A leucine on one of the target's helices lay in the middle of the site, with a glycine-containing loop just before it and charged side chains farther out. The target was a bacterial nucleotidyltransferase domain-containing protein, and the binder was a nanobody. Every structure and every verdict on binding here came from prediction, and nothing was measured.

Target sequence: MVDATVMSAIRAYLDQVREAGIHVSRAVLFGSHARGQGGPDSDIDLVVIAPEFDPRPDRELVRRLWRVRATSDSRIEPIAAGVRQWEREDGSALLELARREGVEVG

Starting nanobody: QVQLQESGGGLVQAGGSLRLSCAASGSITSNTSFGWYRQAPGKQRELVAVIFSGRTYYADSVKGRFTISRDNAKNTVYLQMDSLRPEDTAVYYCNASDARVPSDVYWGQGTQVTVSS

The predicted pose of the binder on its target:
Amino acid sequence: MVDATVMSAIRAYLDQVREAGIHVSRAVLFGSHARGQGGPDSDIDLVVIAPEFDPRPDRELVRRLWRVRATSDSRIEPIAAGVRQWEREDGSALLELARREGVEVG
Amino acid sequence: QVQLQESGGGLVQAGGSLRLSCAASGSITSNTSFGWYRQAPGKQRELVAVIFSGRTYYADSVKGRFTISRDNAKNTVYLQMDSLRPEDTAVYYCNASDARVPSDVYWGQGTQVTVSS
Repeated sequence: MVDATVMSAIRAYLDQVREAGIHVSRAVLFGSHARGQGGPDSDIDLVVIAPEFDPRPDRELVRRLWRVRATSDSRIEPIAAGVRQWEREDGSALLELARREGVEVG
Repeated sequence: QVQLQESGGGLVQAGGSLRLSCAASGSITSNTSFGWYRQAPGKQRELVAVIFSGRTYYADSVKGRFTISRDNAKNTVYLQMDSLRPEDTAVYYCNASDARVPSDVYWGQGTQVTVSS
């Protein structure tokens, strides 16, 4: 069970990412919070899936994700993934873990 | 550019232990994520373990038996494999990417682990 306050923080973050012009289609939480085992200091590992990140997000888009984090919840560790990238096997160990064990949010 | 070289594979009896090493060079940073994958004959390659920002993750099949670690001074990632079983027999591959932007993925050549009954 994902803690309700963590879910609220994620939804607020994703809303701000969308207001910053990134068309988030899906987001996936993984790690300790996805298993309901996260503590108050635990990072919130969050895959942000958007078409603007295909085939590779440029530097400005990545900075925008981190800029929004700085004004919302500093525990959030955003990971930029393209829609096509998320749908295929790409060899990224983090994305593979997120696909297998993550909880779709947002 | 990242280059990865695995070592430490070999033949071991069930119940035994091995430690794999993955020497990394090139553009390695604190944001570099490392993974170990394995592929047994006739099977798809599967994720075994991940290390990212000091956090570790394991496949259920190896949890409690395998430990991934990283020595930043040597740019080397280890996979400590204990309580080995014949079903752990596979080629083990080291893998790396930038955790923030995991679009570029780098692979080692692999090292064979064979666990006899």

Residues were numbered sequentially along each chain, without an antibody numbering scheme. In the starting model, the nanobody's framework and CDR2 covered the target's Ala93, Leu94 and Leu97, and CDR2 also reached its Asp43 and Asp45. CDR3 ran past the target's Arg56, Trp66 and Ile79. Each step was compared with the working design, the best one up to that point.

## Step 1: Phe52 to Pro

When Phe52 to Pro was introduced into CDR2, predicted binding held steady. Proline packed against the target's Leu94 as phenylalanine had, though the binder's Arg55 no longer packed on the target's Asp43. At this stage a small nonpolar ring apparently served as well as an aromatic one. The working design kept Phe52.

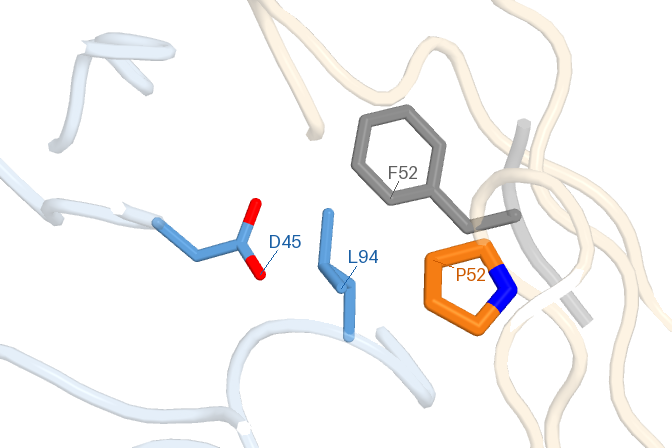
Phe52 to Pro near the target's Asp45 and Leu94, with the old side chain gray, the new one orange and target residues blue. In every panel, a dashed line is a polar contact in that particular model; some don't hold up in repeat predictions, and the text doesn't count them.

## Step 2: Pro102 to Trp

Under Pro102 to Trp, in CDR3, the computed affinity moved downward. Proline had nestled against the target's Ile79 and Leu95, with a backbone hydrogen bond to its Gln85, whereas tryptophan found no stable contact. The binder's Arg100 also lost its backbone bond to the target's Ala80, and Val101 left the target's Pro57. The bulky ring probably displaced this stretch of loop, and it was not kept.

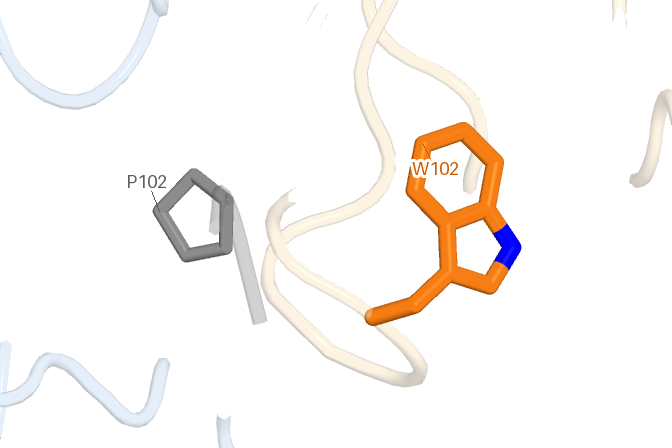
Pro102 to Trp, with the old binder laid onto the new pose and no target residue close enough to draw.

## Step 3: Ser103 to Ala

The Ser103 to Ala mutant looked like a wash in the prediction. Both side chains at this CDR3 position rested against the target's Arg56, suggesting that the serine hydroxyl added little. The working design was unchanged.

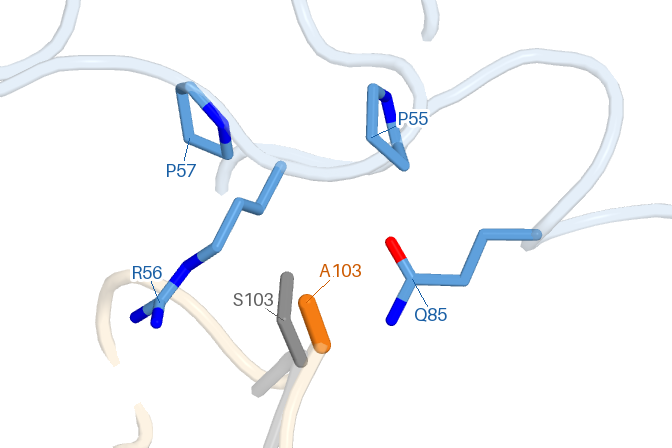
Ser103 to Ala beside the target's Pro55, Arg56, Pro57 and Gln85.

## Step 4: Val50 to Thr and Asp104 to Ser

When Val50 to Thr in CDR2 and Asp104 to Ser in CDR3 were introduced together, modelled binding declined. Valine had packed on the target's Ala93, but the more polar threonine only grazed the helix. Serine, lacking a charge, gave up the salt bridge to the target's Arg56. Other contacts shifted, and the backbone bond from the binder's Arg100 to the target's Ala80 disappeared. Either mutation could have been responsible, and both were dropped.

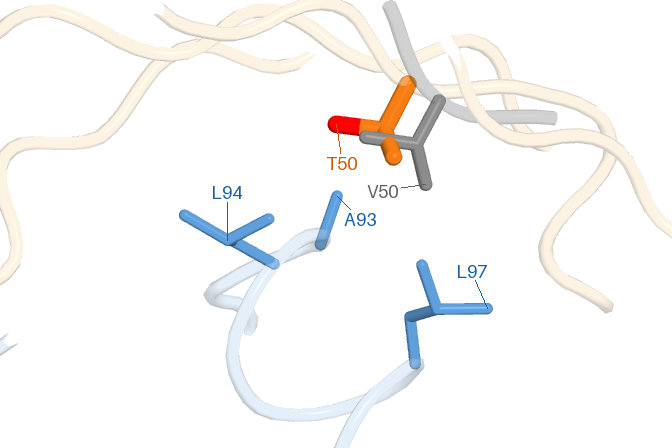
Val50 to Thr facing the target's Ala93, Leu94 and Leu97.

## Step 5: Ser103 to Gln

Under Ser103 to Gln, the predicted affinity barely moved. The longer CDR3 side chain stayed against the target's Arg56 and added hydrogen bonds to its Gln85 and the backbone of its Ala80, while the binder's Tyr57 slipped off the target's Gly31. The new bonds may only have replaced bonds to water. Ser103 stayed.

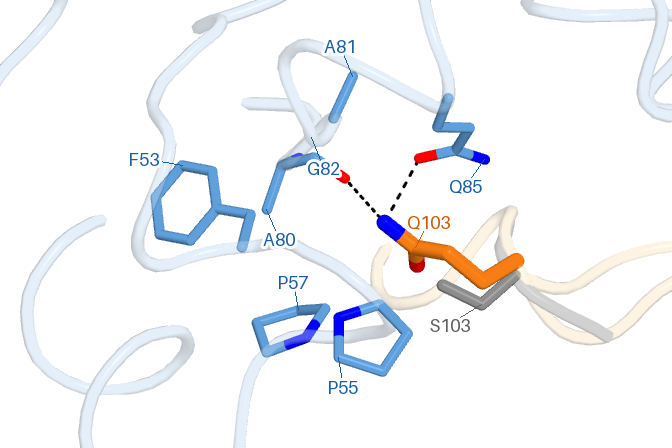
Ser103 to Gln among the target's Phe53, Pro55, Pro57, Ala80, Ala81, Gly82 and Gln85.

## Step 6: Ser103 to Asp

The Ser103 to Asp mutant looked like a step backward in the model. Aspartate lost the contact with the target's Arg56 and merely brushed its Arg88. An acid might have been expected to suit an arginine neighbor, and the contacts did not explain why it failed to. One possibility was repulsion from the binder's adjacent Asp104, which the neutral variants would have escaped. The mutation was discarded.

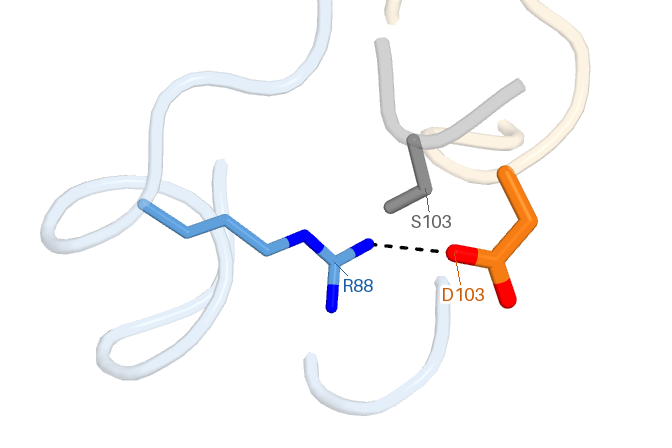
Ser103 to Asp near the target's Arg88, with the old binder laid onto the new pose.

## Step 7: Phe52 to Glu

When Phe52 to Glu was introduced, predicted binding weakened. Glutamate still touched the target's Leu94, but the framework's Trp107 came away from the target's Gly91. Unlike phenylalanine or proline, glutamate put a negative charge beside a hydrophobic residue and near the target's Asp45, which was the likely cost. Phe52 remained.

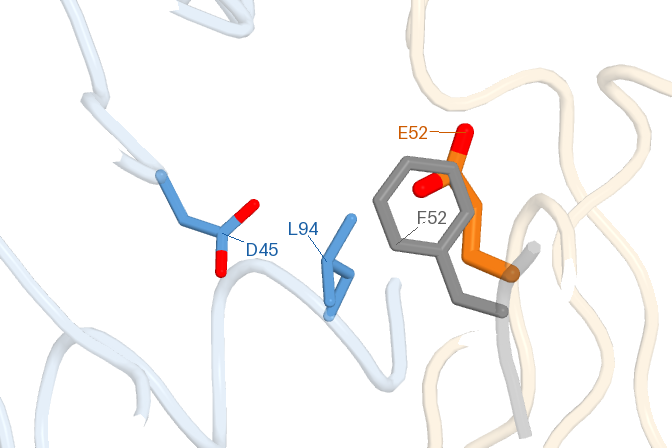
Phe52 to Glu beside the target's Asp45 and Leu94.

## Step 8: Gly35 to Val

Under Gly35 to Val, in CDR1, the modelled affinity fell. Valine pressed on the target's Ala93, which glycine had scarcely reached. In exchange, the binder's Val50 lost that same alanine, Pro102 lost its bond to the target's Gln85, and Trp107 left the target's Gly91. The added bulk seemed to prop the surfaces apart, so glycine was retained.

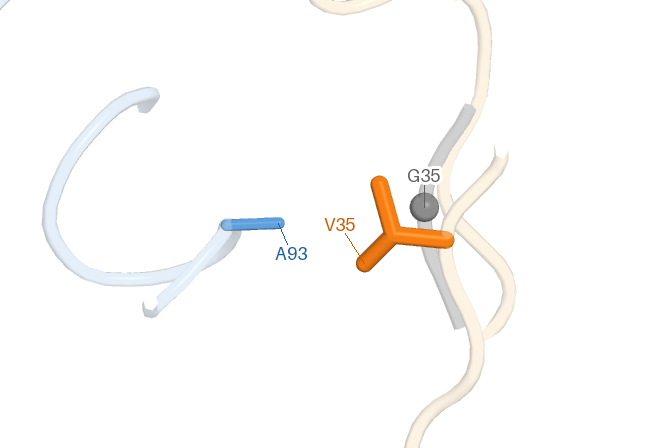
Gly35 to Val opposite the target's Ala93.

## Step 9: Tyr57 to Glu

The Tyr57 to Glu mutant looked like an improvement in the prediction. This CDR2 tyrosine had packed on the target's Gly31 and Leu97 and hydrogen-bonded to its Asp45. Glutamate kept the Leu97 contact and formed a salt bridge with the target's Arg35, which apparently outweighed the like charge of the target's nearby Glu101. The binder's Phe52 also gained packing on the target's Phe30. This mutant became the working design.

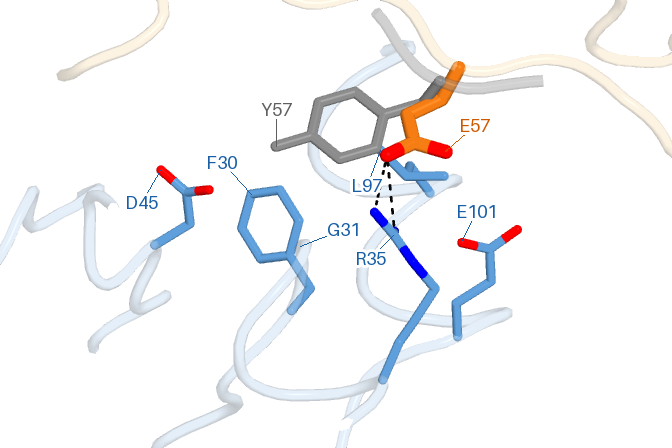
Tyr57 to Glu among the target's Phe30, Gly31, Arg35, Asp45, Leu97 and Glu101.

## Step 10: Ser33 to Glu

When Ser33 to Glu was introduced into CDR1, computed binding declined. Serine had only skimmed the target's Leu94, and glutamate packed against it. The acid gained no charged partner, however, so holding it against a leucine probably cost more than the contact returned. Ser33 was kept.

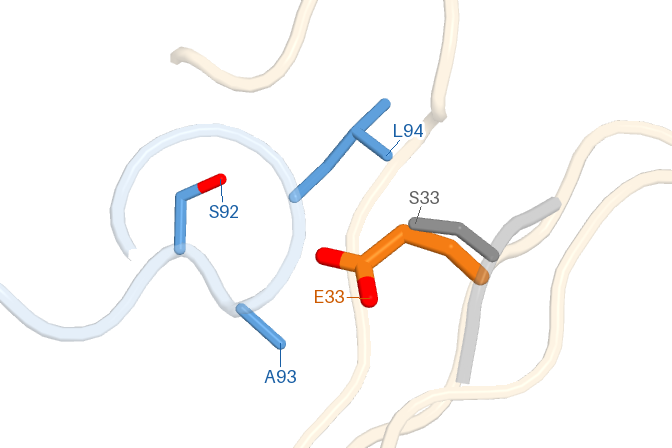
Ser33 to Glu beside the target's Ser92, Ala93 and Leu94.

## Step 11: Arg55 to Lys and Val101 to Thr

Under Arg55 to Lys in CDR2 together with Val101 to Thr in CDR3, the predicted affinity moved upward. Lysine preserved the salt bridges to the target's Asp43 and Asp45, and threonine, shaped much like valine, still packed on its Pro57 and Val62. These nearly unchanged contacts did not explain the gain, and neither mutation was tested alone. Both entered the working design.

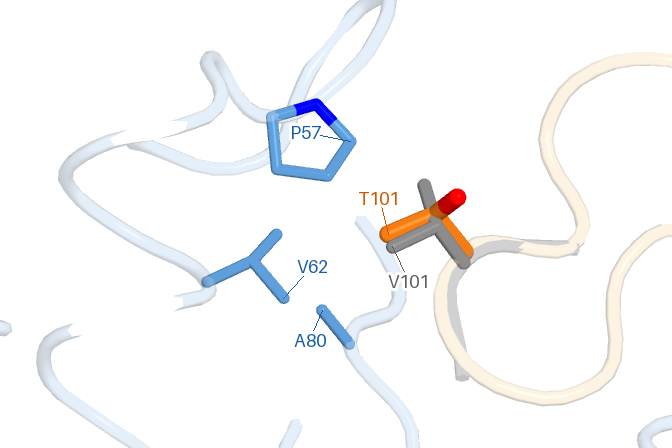
Val101 to Thr near the target's Pro57, Val62 and Ala80.

## Step 12: Phe52 to Leu and Val105 to Met

The mutant combining Phe52 to Leu with Val105 to Met looked like a long step backward in the model. By then Phe52 had settled against the target's Phe30, Asp45 and Leu94, while Val105 in CDR3 lay on its Gly91 and Ser92. The double mutant could not be placed on the target with confidence, so its contacts could not be interpreted or the loss assigned to either mutation. Neither was adopted.

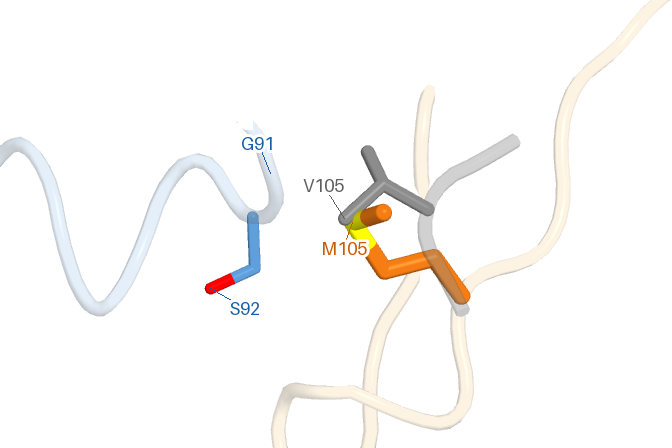
Val105 to Met near the target's Gly91 and Ser92.

## Step 13: Phe52 to Leu

When Phe52 to Leu was introduced alone, predicted binding dropped steeply. Leucine lost the target's Phe30 and Asp45 and hardly reached its Leu94, which the binder's Ser33, by then packed there, also left. This mutation was therefore enough for a large loss without Met105. Proline had been tolerated earlier, but in a design where position 52 packed only on Leu94. The wider contact now seemed to need an aromatic ring, and Phe52 stayed.

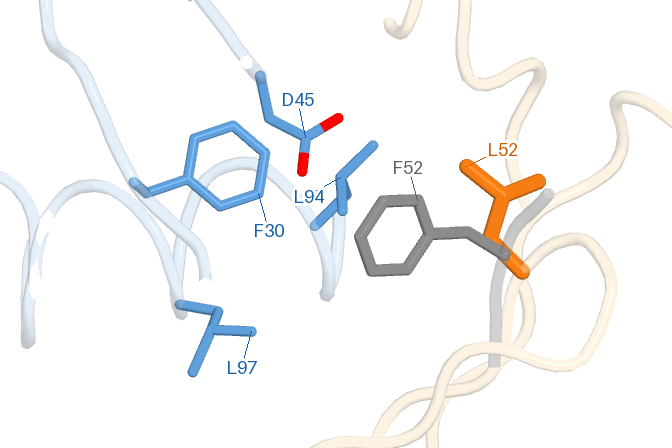
Phe52 to Leu facing the target's Phe30, Asp45, Leu94 and Leu97.

## Step 14: Phe52 to Ile

Under Phe52 to Ile, the computed affinity moved sharply downward. Isoleucine held none of phenylalanine's contacts, and the binder's Ser33 again left the target's Leu94. New packing between the framework's Tyr37 and the target's Glu96 did not compensate. Hydrophobicity alone appeared insufficient here without a ring's reach and flat face. The mutation was rejected.

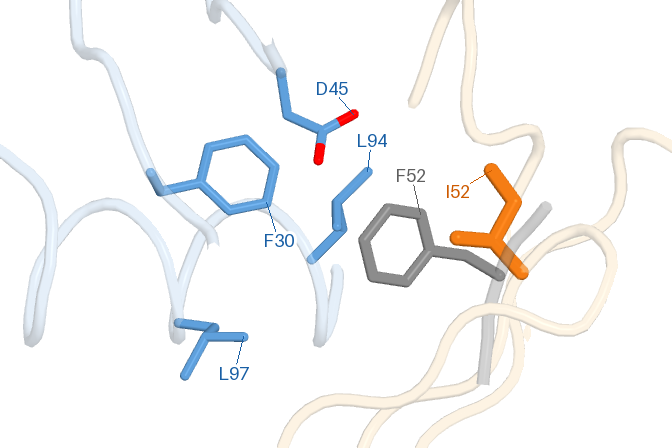
Phe52 to Ile facing the target's Phe30, Asp45, Leu94 and Leu97.

## Step 15: Ala99 to Val and Pro102 to Asn

The CDR3 mutant carrying Ala99 to Val and Pro102 to Asn looked like a setback in the prediction. Valine packed on the target's Leu94, which alanine had only brushed. Asparagine kept the target's Gln85 and Leu95 and added a hydrogen bond to its Ser92, but lost its Ile79, while the binder's Thr101 left the target's Val62. As with tryptophan, removing proline may have unsettled the loop, though Val99 could also have contributed. Both were dropped.

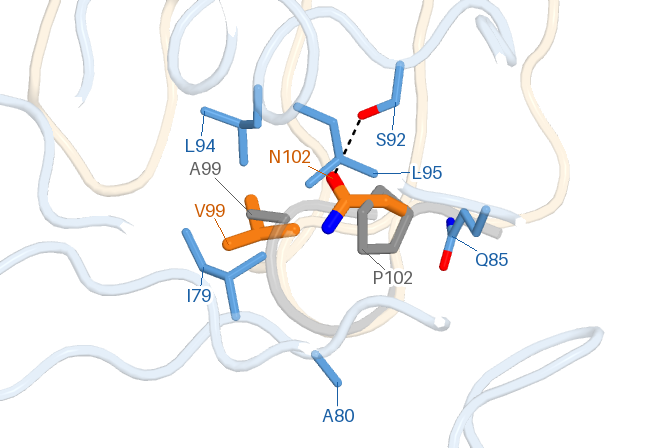
Ala99 to Val and Pro102 to Asn among the target's Ile79, Ala80, Gln85, Ser92, Leu94 and Leu95.

## Step 16: Phe52 to Trp

When Phe52 to Trp was introduced, predicted binding improved. Tryptophan retained the packing on the target's Phe30, Asp45 and Leu94, extended to its Leu97, and hydrogen-bonded to Asp45. The indole plausibly suited this mixed surface by offering a broad face to the nonpolar residues and an NH to the acid. It was carried forward.

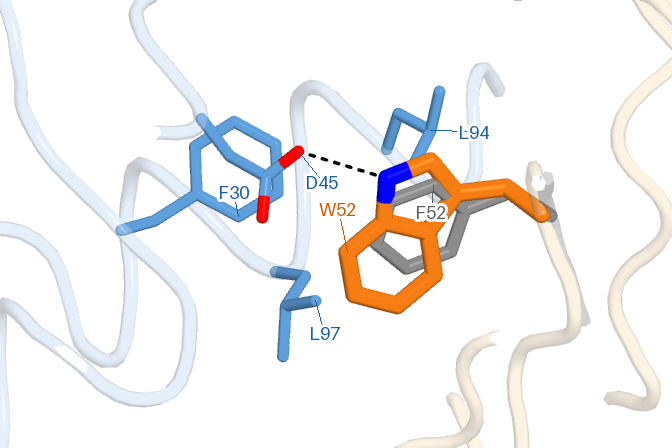
Phe52 to Trp against the target's Phe30, Asp45, Leu94 and Leu97.

## What the target wanted from a binder

The best design carried Phe52 to Trp, Arg55 to Lys, Tyr57 to Glu and Val101 to Thr. Its interface was modelled with confidence, and its predicted binding was far better than that of the starting nanobody.

Final sequence: QVQLQESGGGLVQAGGSLRLSCAASGSITSNTSFGWYRQAPGKQRELVAVIWSGKTEYADSVKGRFTISRDNAKNTVYLQMDSLRPEDTAVYYCNASDARTPSDVYWGQGTQVTVSS

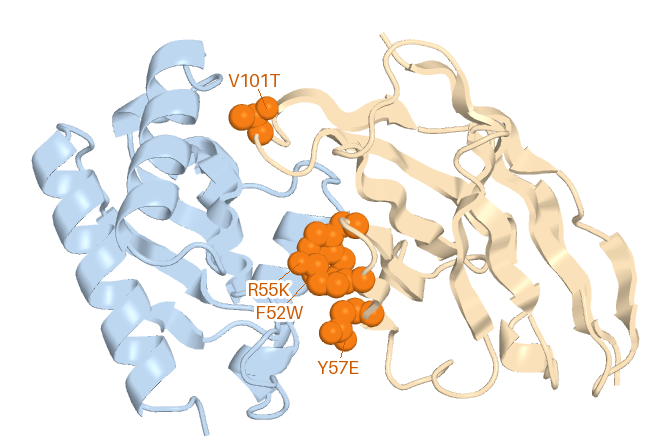
The final complex, with the target pale blue, the binder pale orange and the side chains that differ from the start as orange spheres.

The predictions favored a large aromatic at binder position 52, best of all tryptophan, across the target's Phe30, Leu94 and Leu97. Around it they favored complementary charges: Glu57 toward the target's Arg35, and a basic residue at 55 toward its Asp43 and Asp45.

The binder's Tyr37, Leu47 and Val50 covered the target's Ala93, with Gly35 leaving room, while Asn95, Val105 and Trp107 held its Gly91. In CDR3, the favored models had Arg100 bonded through its backbone to the target's Ala80, compact Thr101 and Pro102 on nonpolar surface, and Asp104 paired with the target's Arg56. Several of these residues were never varied alone, so their roles rested on modelled contacts. Position 103 accepted any of the neutral side chains tried.

The predictions disfavored acids at binder positions 33, 52 and 103, added bulk at 35 or 102, and leucine or isoleucine in place of the ring at 52. An extra contact was no guarantee of a predicted gain, especially when it cost contacts elsewhere.